The starting design is an 82-residue helical minibinder set against a copper(I)-binding protein from Alphaproteobacteria. Its first helix lies across the target's strands, with its second helix alongside. All structures here are computed, so every effect on binding is a prediction rather than a measurement.

Target: MSLKSTLLAALAVTALGLPALAQDIDVMDAYARSASPMAKTGAAFMLINNTGDADDRLIEARSPMGKLVQLHTHIQNAEGVMKMTHVEEGFVVPAGETLVLQRGGNHVMFMGLDKGFEMGDTVPLTLVFEKSGEITLDVPVDPTRKPKEGHGKMHGSGN

Starting design: PPFPDELYDISIALEARLKLSGFSPEEQERFARIMTRYFRRYAAAGPEERRRVMRAFVRALSPEAREALRELLEALLREVER

Predicted complex (target, then binder):
């Protein structure tokens, strides 16, 4: 029996003892709004914190609510026109940073609702990340929420 | 953002309604140009001018866009009159 064979067995046991990496994505402060119940559209906003060492990407949003759920941005184009645009490539969530989905920026868009979102509703939402997989949440409807400087300025704070 | 916060929810609802109503990308772009112009005028206007600016916005839309957006445009005008 060799000393090297014993050492390899001990290393194998140690490697098997390492925890599987849980994903480091944390979705915080989510809320949803509609312009009115008659709008039959809504949007969800949130903070997405990546506490891990590698970039991730939010690539898809799903919900049983509405005919179409997409990742959108509402930004000014080169001609100065504010236009809502589907972001097919999704949103990068850089390592150690917080991605902000906010009014006047990136958001989850719900289209073809039976009715708009109302105070007291919750919206089931699944976010799909390229590395972290699926995160499912119930998003409260809160029409009293307004854009905040703190939301748009949270950067690199981590946990 | 260049839009007033009180107009943001309705702006995305209007664009979403056009998309779901089957308007072409060119028609959607034309709408976005009109909306940007008038919503910025609204932001720069005093309270008494704001109602006039929003009515001018509605008149600037094509008849097809006005019909497709009718309920939302009526809600917008009621909000501005408050």
């Amino acid at each position: 029996m060799s000393l090297k064979s014993t050492l390899l067995a001990a290393l194998a046991v140690t490697a098997l003892g390492l925890p599987a990496l849980a994903q480091d994505i944390d979705v915080m402060d989510a809320y949803a709004r509609s312009a009115s119940p008659m709008a039959k559209t809504g949007a969800a906003f949130m903070l997405i914190n990546n506490t891990g060492d590698a970039d991730d990407r939010l690539i898809e949003a799903r919900s049983p609510m509405g005919k179409l759920v997409q990742l959108h941005t509402h930004i000014q184009n080169a001609e100065g026109v504010m236009k809502m645009t589907h972001v097919e490539e999704g949103f990068v969530v850089p390592a150690g940073e917080t991605l902000v989905l906010q009014r006047g920026g990136n958001h989850v868009m719900f289209m073809g609702l039976d009715k708009g979102f109302e105070m007291g509703d919750t919206v089931p939402l699944t976010l799909v990340f390229e590395k972290s997989g699926e995160i499912t949440l119930d998003v409260p409807v809160d029409p009293t929420r307004k854009p905040k400087e703190g939301h748009g300025k949270m950067h690199g704070s981590g946990n | 953002p260049p839009f007033p916060d009180e107009l943001y929810d309705i702006s995305i609802a209007l664009e979403a309604r056009l998309k779901l109503s089957g308007f072409s990308p060119e028609e959607q772009e034309r709408f976005a140009r009109i909306m940007t112009r008038y919503f910025r005028r609204y932001a720069a206007a005093g309270p008494e001018e704001r109602r006039r600016v929003m009515r001018a916005f509605v008149r600037a839309l094509s008849p097809e866009a006005r019909e497709a957006l009718r309920e939302l445009l009526e809600a917008l005008l009621r909000e501005v009159e408050r």

On binder helix 1, Tyr8, Ile12, Glu15 and Ala16 meet a surface rich in methionine and histidine, while Asp9 pairs with target arginines. Helix 2 contacts the target between Gln76 and Lys83. Mutations are always in the binder and are made on the template, the best design so far.

## Design 1

Ile10 rests on target Ala35, and Ile12 on target His74, Met84 and Met109. Where does a design with Ile10→Asn and Ile12→Leu land relative to the start?

Prediction: Far above it, and it becomes the template. Asn10 only grazes target Ala35, while Leu12 keeps the old contacts and adds target His107. Leucine branches farther from the backbone and may fit this patch better, though either mutation could be responsible.

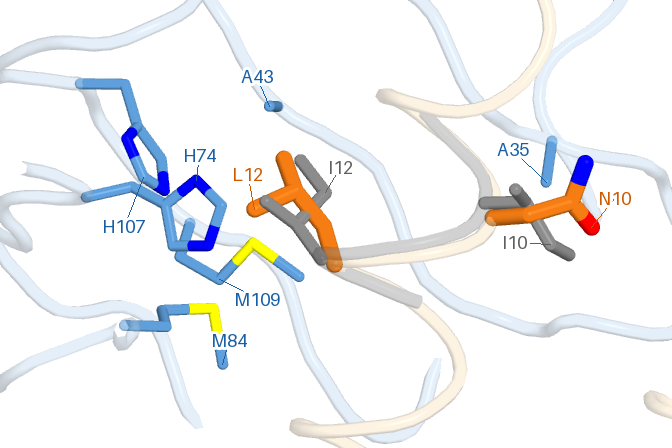
Ile10→Asn and Ile12→Leu, with old side chains gray, new ones orange, and target residues including Ala35, His74, Met84 and His107 blue. Each close-up shows one of several predicted models, with close polar atoms joined by dashes; only those that persist from model to model count as bonds in the text.

## Design 2

Glu15 hydrogen-bonds to target His74 and the Met84 backbone, and Ala16 sits against target Thr41 and Met111. If built, would a design with Glu15→Trp and Ala16→Glu outbind the template?

Prediction: Probably not; it would fall far short. No reliable pose emerges. Plausibly, tryptophan cannot replace glutamate's hydrogen bonds, or a larger, charged residue is unwelcome beside target Met111.

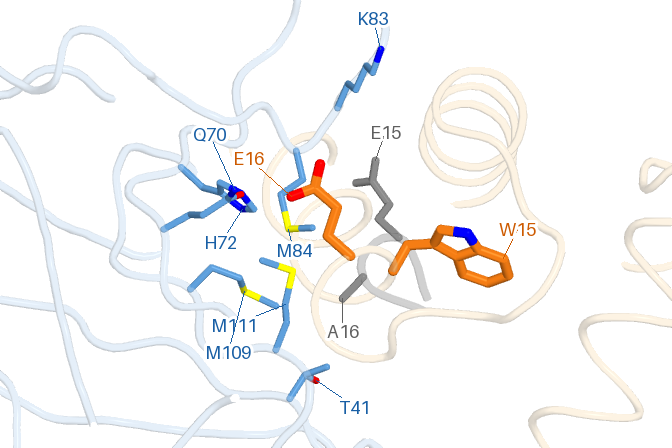
Glu15→Trp and Ala16→Glu overlaid on the template's pose, near target Thr41, Met84 and Met111.

## Design 3

Tyr8 touches target Phe45, His74 and Arg103 and hydrogen-bonds to the Gly104 backbone; binder Ala75 has no steady partner. Should we expect Tyr8→Asn and Ala75→Met to boost binding?

Prediction: No, expect a steep decline. The binder cannot be placed with confidence. Losing the broad aromatic ring is the likelier cause, since asparagine covers much less surface.

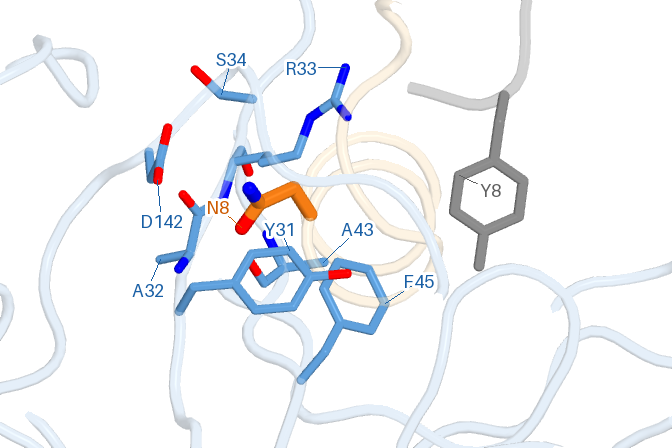
Tyr8→Asn overlaid on the template's pose, with target Tyr31, Arg33 and Phe45.

## Design 4

Asp9 forms salt bridges with target Arg33 and Arg103, and Glu15 bonds to target His74 and Met84. Where do Asp9→Tyr and Glu15→Ile leave the design relative to the template?

Prediction: Far below it. Tyr9 lies against target Arg33, Ala35 and Phe45, and Ile15 against target Met84. Their packing apparently cannot repay the lost salt bridges and hydrogen bonds.

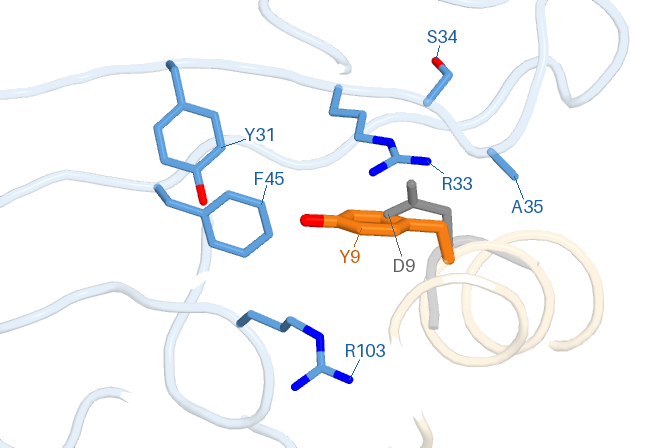
Asp9→Tyr with target Arg33, Ala35, Phe45 and Arg103.

## Design 5

Leu12 nestles among target His74, Met84, His107 and Met109, and Leu20 touches target Met111. Would a design with Leu12→Met and Leu20→Ala beat the template?

Prediction: Probably not; it would fall short. Met12 adds target Ala43, but Ala20 has no steady contact, and binder Tyr8 leaves target Phe45. The longer methionine may displace its neighbors, or Leu20's packing may be missed.

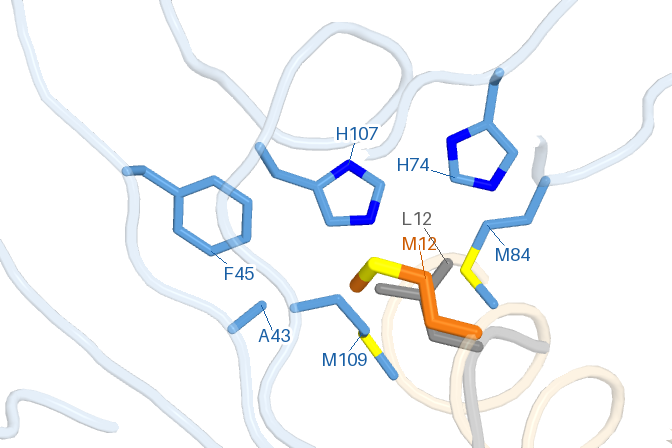
Leu12→Met with target Ala43, Phe45, His107 and Met109.

## Design 6

Asp9 pairs with the target arginines, and Glu15 reaches the backbone of target Met84. Should Asp9→Leu and Glu15→Ser strengthen binding?

Prediction: No, expect a large drop. The pose is uncertain, but leucine cannot form salt bridges, and serine, although polar, is probably too short to replace glutamate.

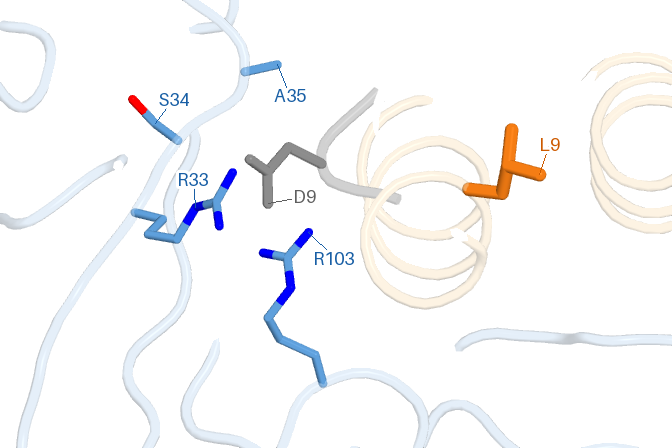
Asp9→Leu overlaid on the template's pose, near target Arg33 and Arg103.

## Design 7

Leu12 contacts target His74, Met84, His107 and Met109, and Ala16 meets target Thr41 and Met111. Where does a design with Leu12→Thr and Ala16→Tyr land?

Prediction: Far below the template. Thr12 loses the histidines, Tyr16 finds no new partners, and binder Tyr8 loses its hydrogen bond to target Gly104. Too little bulk at position 12 or too much at 16 may unseat the helix.

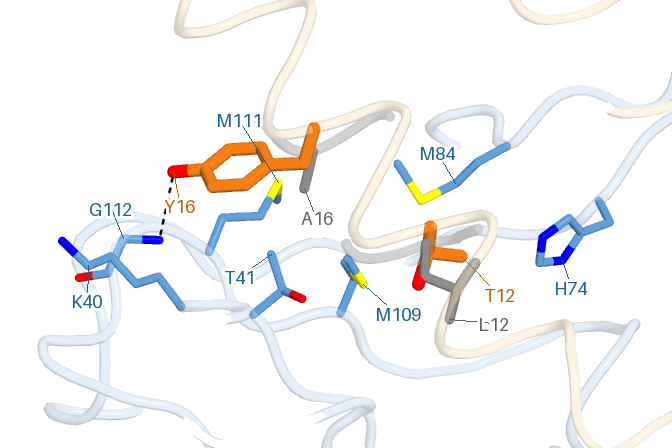
Leu12→Thr and Ala16→Tyr with target Thr41, Met84, Met109 and Met111.

## Design 8

Leu12 occupies the histidine and methionine patch, and Lys19 leans on target Met84. Would Leu12→Met with Lys19→Glu bind better than the template?

Prediction: Probably not; it would trail. Met12 again adds target Ala43, while Glu19 only brushes target Gln70 and His72. Binder Tyr8 leaves target Phe45 in both Met12 designs, which casts suspicion on methionine without isolating it.

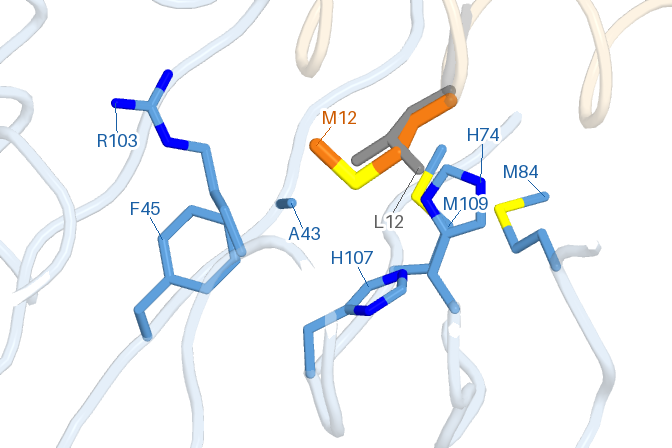
Leu12→Met with target Ala43, Phe45, His74 and Met84.

## Design 9

Asn10 skims target Ala35, and Leu12 reaches target His107 and the surrounding patch. Should we expect a boost from Asn10→Val and Leu12→Asn?

Prediction: No, expect a decline. Val10 remains peripheral. Asn12 hydrogen-bonds to target His74 and still touches the methionines, but loses target His107. The new bond may be worth less than leucine's nonpolar fit.

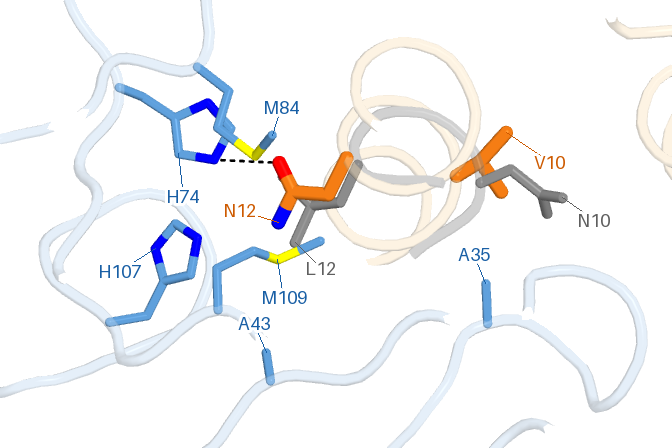
Asn10→Val and Leu12→Asn with target Ala35, His74, Met84 and Met109.

## Design 10

On helix 2, Thr36 touches target Val81 and hydrogen-bonds to the Met82 backbone. On helix 4, Glu71 touches target Met38. How does Thr36→Trp with Glu71→Ile compare with the template?

Prediction: It lands far below, with no dependable pose. Tryptophan probably crowds a spot where threonine's small hydroxyl meets the target strand, though Ile71 may contribute.

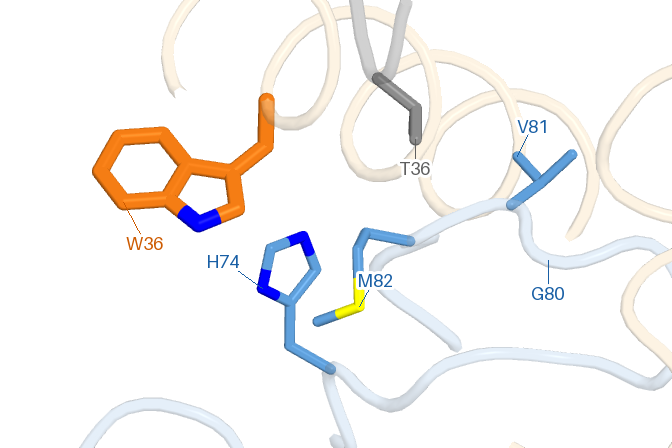
Thr36→Trp overlaid on the template's pose, near target Val81 and Met82.

## Design 11

Asp9 bridges target Arg33 and Arg103, and Ala32 on helix 2 abuts target Lys83. If built, would a design with Asp9→Leu and Ala32→Trp beat the template?

Prediction: Probably not; it would fall far behind. Its placement is unresolved. The missing negative charge is again a plausible cause, as is added bulk at position 32.

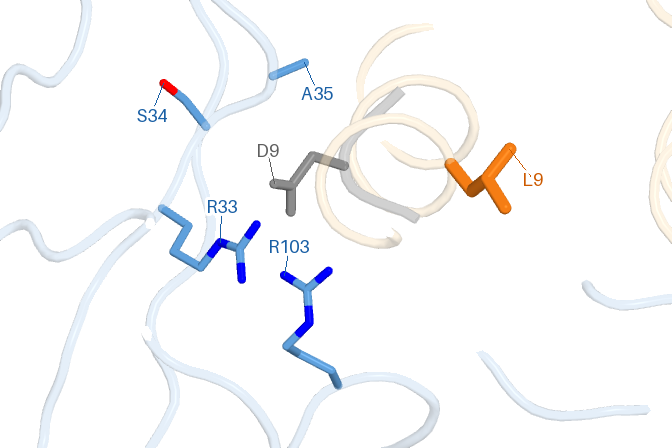
Asp9→Leu overlaid on the template's pose, with target Arg33, Ser34, Ala35 and Arg103.

## Design 12

Binder Glu15 and Lys19 both touch target Met84, the glutamate also bonding to its backbone. Should Glu15→Met and Lys19→Leu improve binding?

Prediction: No, expect a sharp decline. No trustworthy pose results. Nonpolar side chains might seem natural beside methionine, but these cannot supply that backbone hydrogen bond, which may explain the loss.

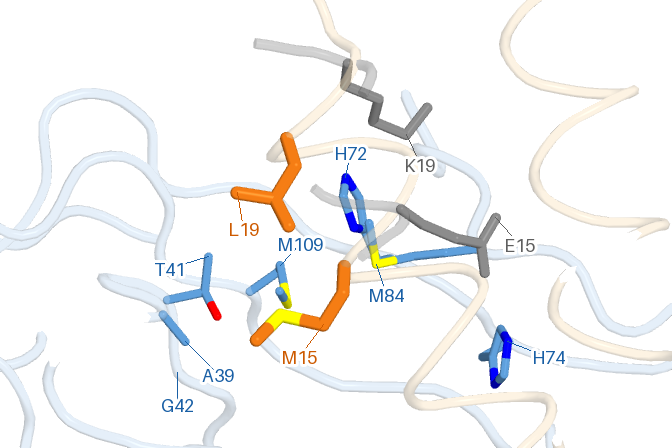
Glu15→Met and Lys19→Leu overlaid on the template's pose, near target His72, His74 and Met84.

## Design 13

On helix 4, Leu72 touches target Ala39, while Ala75 makes no lasting contact. Where does a design with Leu72→Pro and Ala75→Asp land relative to the template?

Prediction: Above it, and both mutations carry forward. Pro72 has no steady partner, but Asp75 hydrogen-bonds to Ser36 in a target loop. Binder Tyr8 gains a hydrogen bond to target His74, and binder Lys19 to the target Met84 backbone, while Leu12 loses contact with those target residues. The new bonds may explain the gain; proline, usually disruptive in helices, might also alter the binder's seating.

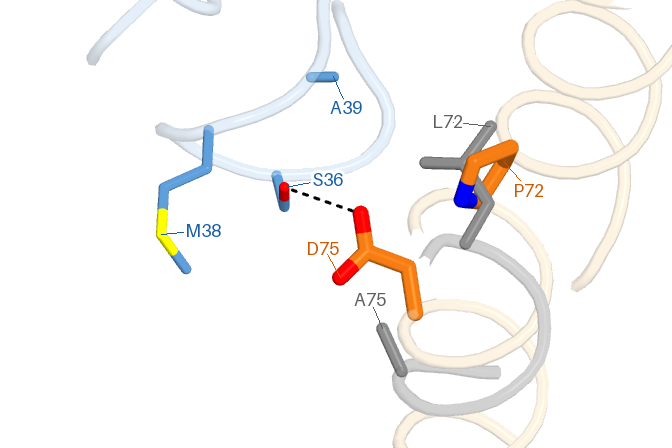
Leu72→Pro and Ala75→Asp with target Ser36, Met38 and Ala39.

## Design 14

Phe3, in the binder's opening loop, rests on target Met82, whose backbone bonds to binder Thr36. Would Phe3→Val with Thr36→Val outbind the template?

Prediction: Probably not; it would fall far short. Neither valine holds a steady contact. Valine resembles threonine in shape but lacks its hydroxyl, and is much smaller than phenylalanine, so either change could loosen the hold on this strand.

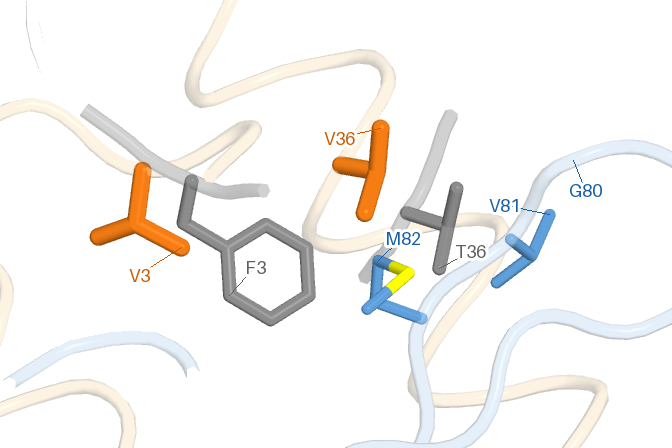
Phe3→Val and Thr36→Val with target Gly80, Val81 and Met82.

## Design 15

Glu15 touches target Met84 and bonds to its backbone, while Phe23, in a binder loop, has no regular target contact. Should Glu15→Gln and Phe23→Leu boost binding?

Prediction: Yes, a boost is likely, and this becomes the template. Gln15 preserves glutamate's contacts, Leu23 stays off the interface, and binder Pro2 gains target His74. Position 15 seems to need reach and hydrogen bonding more than charge, but the contacts do not clearly explain the improvement.

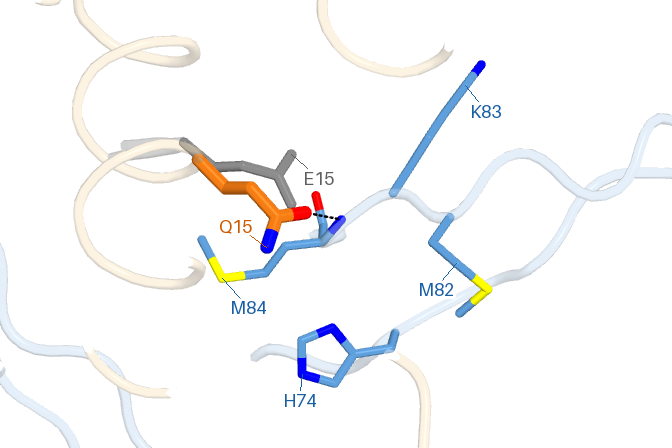
Glu15→Gln with target His74, Lys83 and Met84.

## Design 16

Asp9 pairs with target Arg33 and Arg103, and the binder's own Arg33 lies on target Val81. Where do Asp9→Ser and Arg33→Asn put the design?

Prediction: Far below the template, without a credible pose. Serine is polar but uncharged. Every design replacing Asp9 fares much worse, suggesting that its charge matters, although each carries a second mutation.

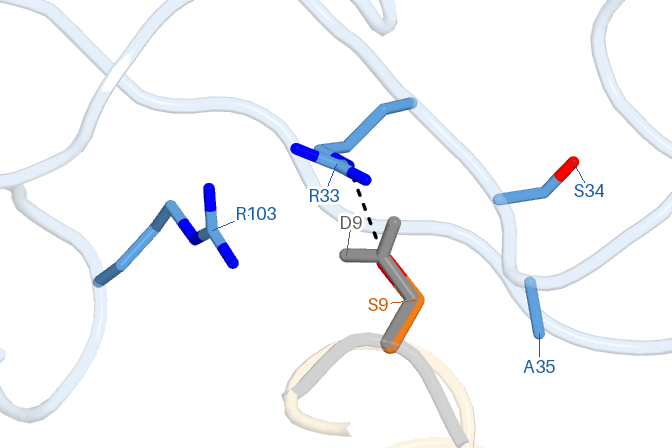
Asp9→Ser overlaid on the template's pose, near target Arg33 and Arg103.

## Design 17

Pro2 touches target His74 and Gly104, and Arg40 on helix 2 hydrogen-bonds to the target Gly80 backbone. Would a design with Pro2→Asn and Arg40→Met beat the template?

Prediction: Probably not; it would trail by a wide margin. Asn2 only grazes the target, and Met40 exchanges the hydrogen bond for contact with target Met82. Losing that bond or proline's rigidity may be responsible.

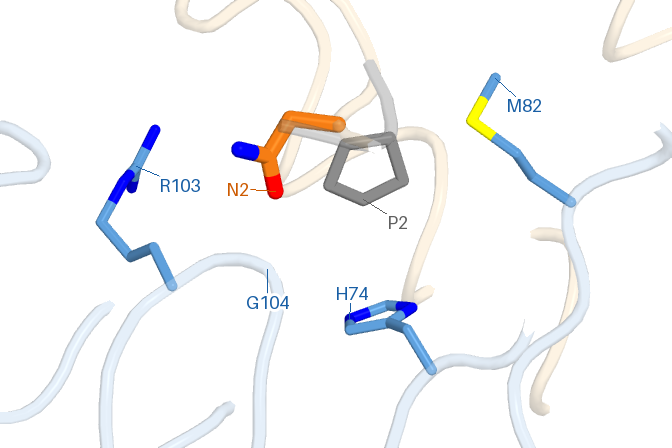
Pro2→Asn with target His74, Met82, Arg103 and Gly104.

## What this target favors

Design 15 is the best overall and is predicted to bind far better than the start. It carries Ile10→Asn, Ile12→Leu, Glu15→Gln, Phe23→Leu, Leu72→Pro and Ala75→Asp.

Final design: PPFPDELYDNSLALQARLKLSGLSPEEQERFARIMTRYFRRYAAAGPEERRRVMRAFVRALSPEAREALREPLEDLLREVER

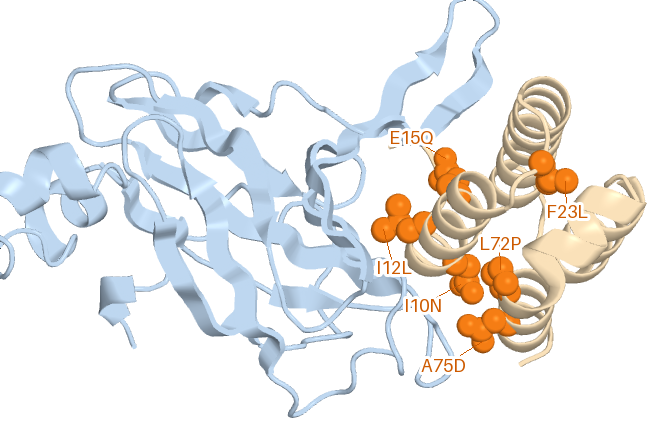
The final complex, with the target pale blue, the binder pale orange, and side chains that differ from the start as orange spheres.

Because the mutations come in pairs, preferences at single positions are inferences. On helix 1, the predictions favor aromatic Tyr8 against target Phe45, negatively charged Asp9 between target Arg33 and Arg103, and nonpolar Leu12 against target His107 and Met109. They also favor a long hydrogen-bonding side chain such as Gln15 at the target Met84 backbone, with small Ala16 and long Lys19 farther along the helix.

Around this core, they favor binder Pro2 and Phe3 for packing, Thr36 and Arg40 for hydrogen bonds to the target backbone, and Asp75 for its bond to target Ser36. They disfavor removing the charge at binder position 9, replacing leucine at 12, adding bulk at 16, 32 or 36, and trading bonds to the target backbone for nonpolar contact alone.